# Changes to a minibinder against a Pandoraea phage tail assembly chaperone

Target sequence: MPFIVALSPTYKFPVKFSVPDENGDAQEHDFMAVFKRCTVDEATEYGKGTTVDLARHVLVDWDGVYATKDAPLVFSDENVARLLSIPQAAAGVARAFWASFQEASAKN

Starting binder, 85 residues: NKEKEVVLFMAYVIGAIYKKPEETKKFIKKIRKLLKKASKPEAAFLEYLLALLVGEGNFNAGKAIKELVKMTKEEREKFAKEILN

Here is the predicted structure of the unmutated complex.
């Protein structure tokens, strides 16, 4: 892969979370988020909001989210709201964002 | 600017926990134990961390940021070690 000095405006990062199934057993899920590459100022401002508010600011696309077993869930404002209405998914996106941001910002 | 330092601190701790998903239950137990004796700034962040780890989507970091700016950099570094070790 060629070295490209200018950073892309977005980047991919895995989101992982668990939800209980009908028997109460935690089922792990993941998908690939596409996050906005935030400055520290932007992350500070977005982080002052709720977990859902943060996710809505930074999540710009996804891969591997499904409406049904065989039907992808198209990235849209409506479907983002559907995803983020699941508390574990919203928290998962927020955790993934902060982890991805830490890697970009931790160059001391 | 202290808010930027705090956001970097938060990202560091959350990212470190994220890299060890098999230890999530241990971190939850540690956070609950730390909450029993946490200062007000520490408690504000620990409550946010706990919400993220148990999967509650209604918490916000604004209160935590506002409180964490009251700590010194050295105090935040010691606090991070308490959470992560």

The site on the chaperone is mostly helical. Binder helix 1 runs across target V40, T44, W98 and Q102, and its Y18 reaches a target strand at F13. Binder helix 3 meets target R95 and W98, while the following loop and the start of helix 4 lie along target residues G47 to T51.

All structures and binding outcomes here come from computation, with no experimental measurement behind them. Each step modifies the parent sequence, meaning the best design so far.

## Step 1: L52F and E56D

With L52F in helix 3 and E56D in the following loop, the binder is predicted to bind more weakly, and both are dropped. F52 keeps the leucine's contacts with target R95 and adds target A94 and W98, while D56 loses faint contact with target P87 and A91. The two effects cannot be separated.

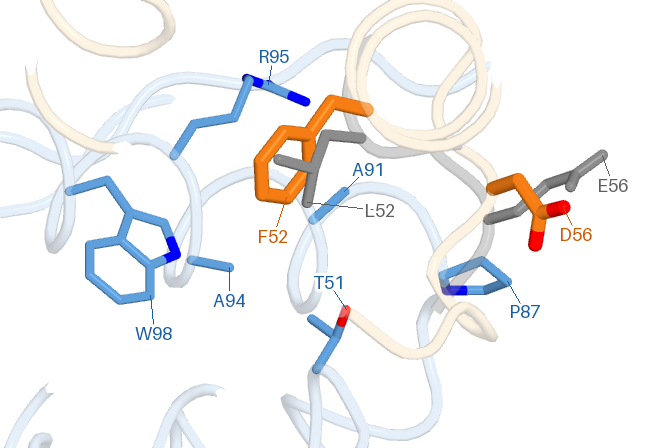
L52F and E56D near target P87, A91, A94, R95 and W98, with old side chains gray, new ones orange and target residues blue. Dashes in these pictures mark polar contacts in a single prediction; some don't hold up in repeat predictions, and the text doesn't count them.

## Step 2: L35I and G62Q

With L35I in helix 2 and G62Q in helix 4, the binder is predicted to bind more tightly, and both enter the parent sequence. Position 35 has no lasting target contact in either form. Q62 rests against target K48, which the glycine only grazes. That added surface is the likelier cause, though neither change is tested alone.

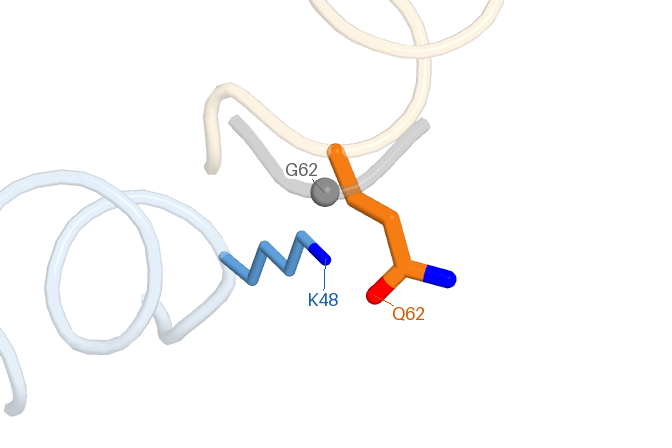
G62Q beside target K48.

## Step 3: Y12H

The helix 1 variant Y12H is predicted to bind worse and is set aside. Tyrosine brushes target Q102, whereas histidine hydrogen-bonds to it. The new bond may not repay the cost of taking polar groups out of water.

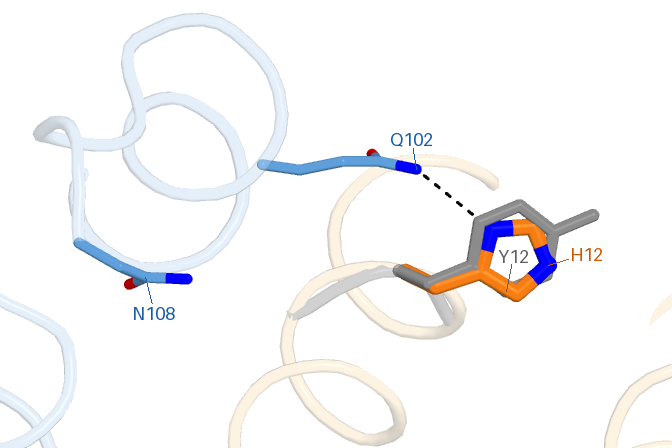
Y12H with target Q102 and N108.

## Step 4: F59Y

Carrying F59Y in the loop before helix 4, the design is predicted to bind more weakly, so the parent sequence stands. The phenylalanine's backbone hydrogen bonds with target T51 give way to glancing contact with target T50 and T51. A salt bridge appears between binder K19 and target E103, but apparently does not compensate.

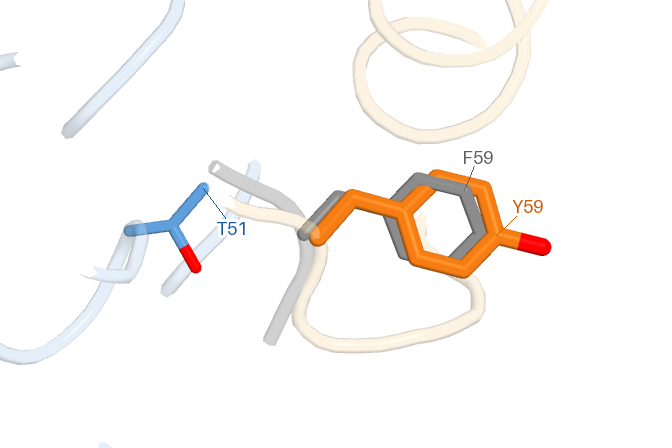
F59Y beside target T51.

## Step 5: K4N and L52Y

The variant combining K4N in helix 1 with L52Y is predicted to bind far worse, and the pair is discarded. N4 trades a salt bridge with target D41 for hydrogen bonds to target D41 and T44. Y52 stays on target R95, adds target A91 and A94, and hydrogen-bonds to target W98. Meanwhile, binder Y48 loses its bond to that tryptophan, and binder A61 loses its backbone bond to target G47. This step alone cannot apportion the loss.

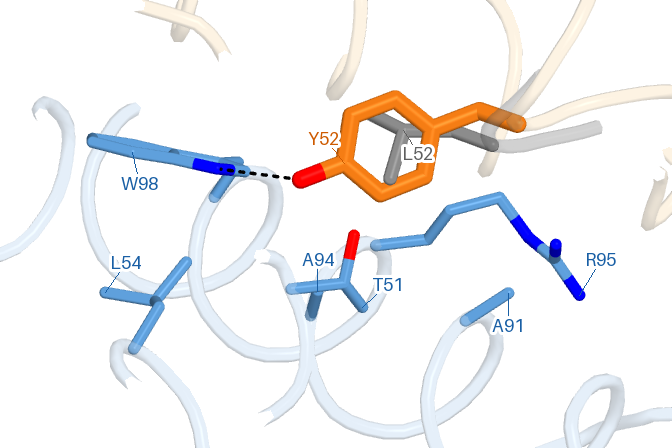
L52Y among target A91, A94, R95 and W98.

## Step 6: Y48M

With Y48M in helix 3, the binder is predicted to bind more weakly, so tyrosine stays. Methionine lacks the hydroxyl that can bond to target W98 and makes no lasting contact of its own. The bond from binder A61 to target G47 also goes. New contacts from binder G57 to target T51 and binder I65 to target K48 seem insufficient replacements.

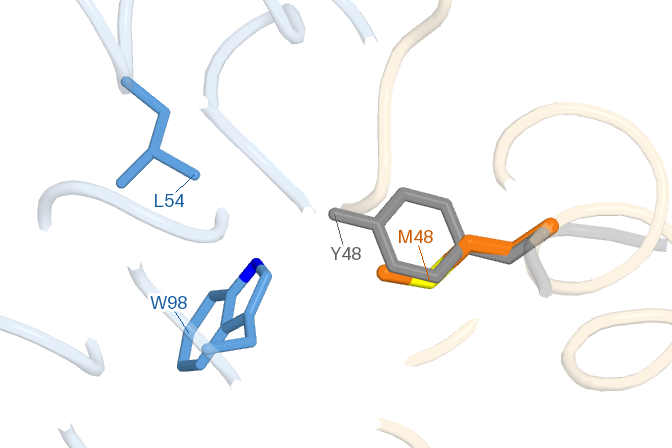
Y48M with target L54 and W98.

## Step 7: Y12M

The Y12M variant is predicted to bind about as well as the parent sequence and is not adopted. Methionine, like tyrosine, only skims target Q102. An aromatic ring therefore seems dispensable here, and the histidine result may reflect polarity.

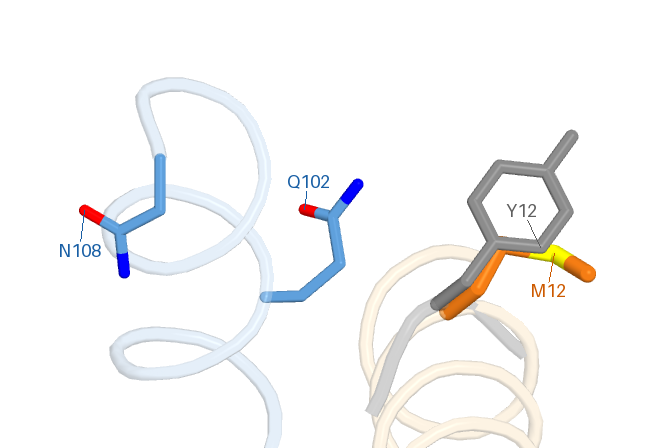
Y12M with target Q102 and N108.

## Step 8: L52D

With L52D, the design is predicted to bind far more weakly, and leucine is retained. Aspartate preserves the contacts with target R95, and polar contacts form elsewhere, but binder Y48, A61 and Q62 lose their holds on target W98, G47 and K48, respectively. Despite the nearby arginine, a carboxylate probably suits this partly nonpolar patch poorly.

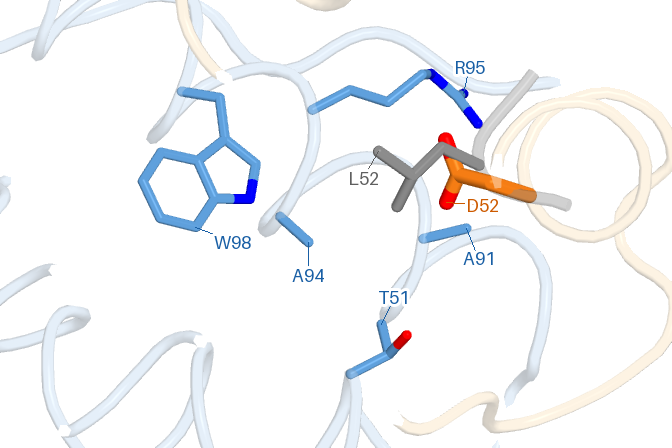
L52D among target T51, A91, A94, R95 and W98.

## Step 9: K4N

With K4N alone, the binder is predicted to bind better, and the change joins the parent sequence. Asparagine remains against target V40 and replaces the salt bridge to target D41 with hydrogen bonds to target D41 and T44. Its short amide plausibly fits these neighbors better than a flexible lysine. This also points to L52Y as the damaging change in step 5.

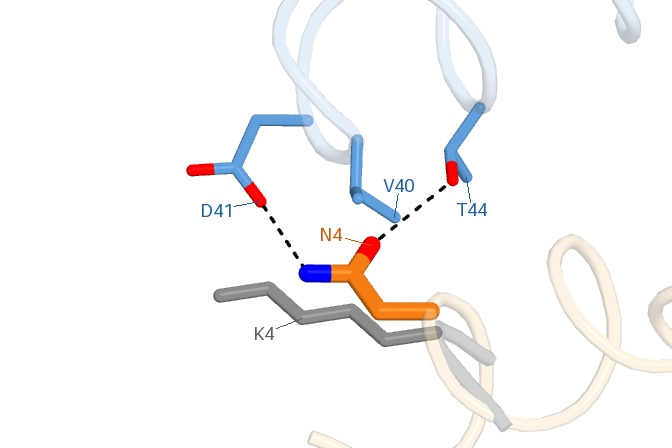
K4N with target V40, D41 and T44.

## Step 10: F9W and A61R

Pairing F9W in helix 1 with A61R in helix 4 gives a design that is predicted to bind far worse, and neither is kept. W9 loses the phenylalanine's contact with target N108. R61 lies against target G47 and W98 but lacks alanine's backbone bond to G47, and binder Y48 no longer bonds to W98. The long arginine may crowd this junction, although both changes could contribute.

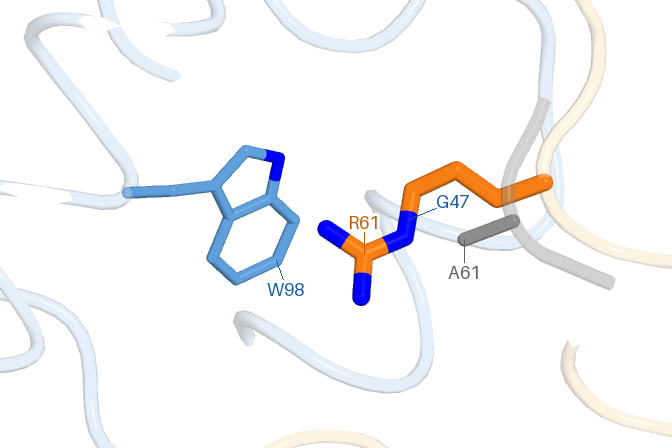
A61R with target G47 and W98.

## Step 11: G15V

The helix 1 variant G15V is predicted to bind far more weakly and is rejected. Glycine sits in light contact with target A99. With valine, the binder cannot be placed reliably, so there are no new contacts to interpret. A branched side chain may simply have no room where the helices approach.

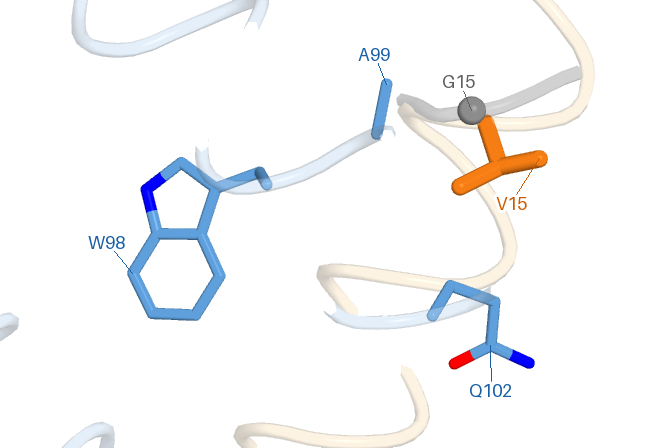
G15V near target W98, A99 and Q102.

## Step 12: Q62L

With Q62L, predicted binding is essentially unchanged, and glutamine remains. Both side chains lean on target K48, which suggests that covering the lysine matters more than offering it an amide.

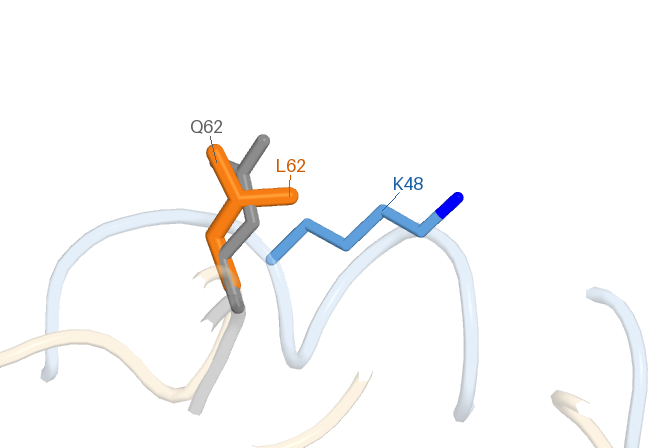
Q62L beside target K48.

## Step 13: A11L

With A11L in helix 1, the binder is predicted to bind far worse, so alanine stays. In the parent sequence, its methyl group lightly meets target W98 and F101. The leucine variant yields no trustworthy arrangement of the complex, perhaps because extra bulk holds helix 1 off these rings.

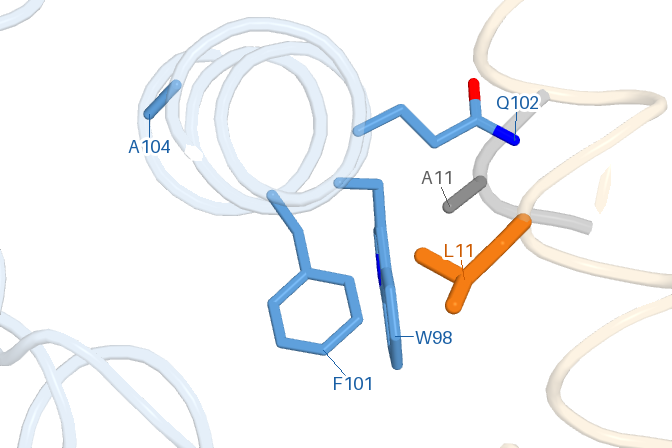
A11L near target W98, F101, Q102 and A104.

## Step 14: F9Q

The F9Q variant is predicted to bind much like the parent sequence and is not carried forward. Contact with target N108 disappears, while binder Y18 gains a hydrogen bond to the backbone of target K16. The N108 contact looks expendable, making A61R the stronger suspect in step 10, though F9W remains untested alone.

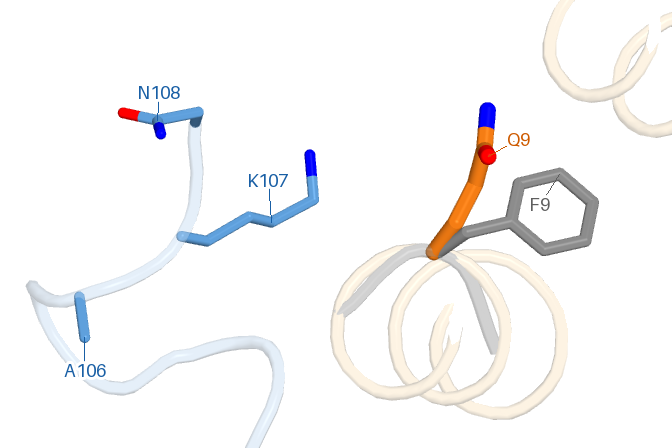
F9Q near target A106, K107 and N108.

## Step 15: E5Y

E5Y in helix 1 leaves predicted binding about the same, and glutamate is kept. Neither side chain engages the target consistently. Binder Y12 settles against target Q102, with no evident benefit.

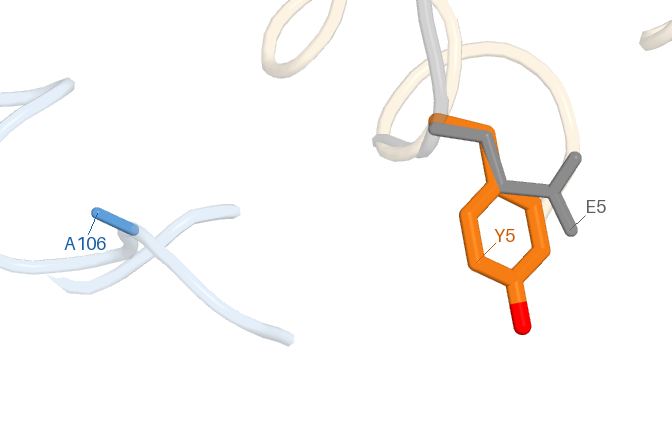
E5Y near target A106.

## Step 16: A11F

With A11F, the design is predicted to bind far more weakly, and the change is dropped. Phenylalanine turns alanine's light touch into fuller contact with target A43, F97, W98 and F101. However, binder N60 leaves target K48, and binder A61 loses its bond to target G47. As with leucine, bulk here probably disturbs how the whole binder sits.

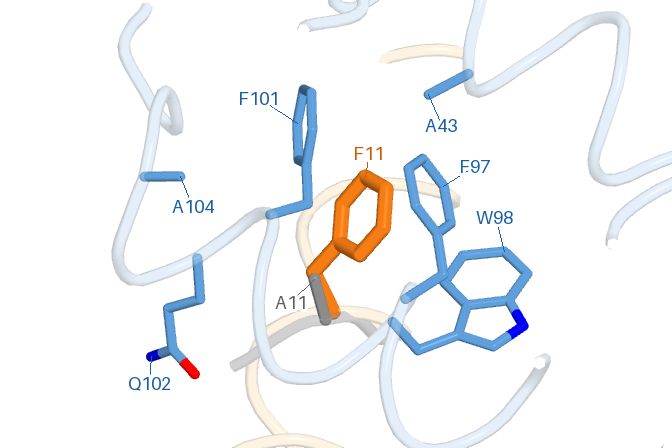
A11F among target A43, F97, W98 and F101.

## Step 17: F59V

With F59V, the binder is predicted to bind more tightly, and the change is adopted. Valine keeps the backbone-to-backbone bond with target T51, though the other bond to that residue goes. Binder I14 gains contact with target R95, and binder Y18 now lies against target K16 and bonds to its backbone. A smaller side chain may let the binder settle while preserving the loop pairing that tyrosine disrupts.

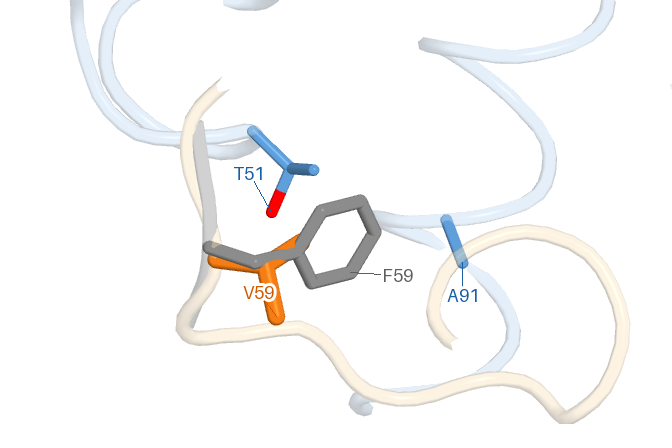
F59V with target T51 and A91.

## The resulting design

The best design carries K4N, L35I, F59V and G62Q, and is predicted to bind far better than the starting binder, with a confidently modelled interface.

Final sequence: NKENEVVLFMAYVIGAIYKKPEETKKFIKKIRKLIKKASKPEAAFLEYLLALLVGEGNVNAQKAIKELVKMTKEEREKFAKEILN

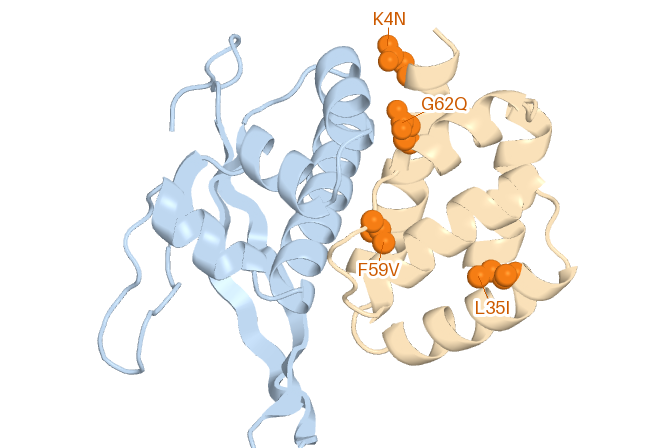
The final complex, with the target pale blue, the binder pale orange and side chains that differ from the start as orange spheres.

## What this target wants from a binder

The predictions favor a closely seated helix 1, with a short amide at binder position 4 for target D41 and T44, alanine at 11 and glycine at 15. Nonpolar binder residues V7, L8 and I14 cover the surface around target W98 and F101, binder Y18 spans the target strand and helix near F13 and R95, and binder E3 pairs with target K48. These five are never varied, so their importance is inferred from contacts alone.

In helix 3, the predictions favor binder Y48 bonding to target W98 and binder L52 against target R95. Beyond it, they favor valine at binder position 59 and alanine at 61, whose backbones pair with target T51 and G47, and glutamine or leucine at 62 against target K48. Binder positions 5, 9 and 12 allow some variation, though histidine at 12 is disfavored.

The changes to avoid are bulk at binder positions 11 and 15, aspartate or tyrosine at 52, tyrosine at 59, and probably arginine at 61. Every variant that loses the hydrogen bond from binder Y48 or A61 is predicted to bind worse, whatever contacts it gains elsewhere.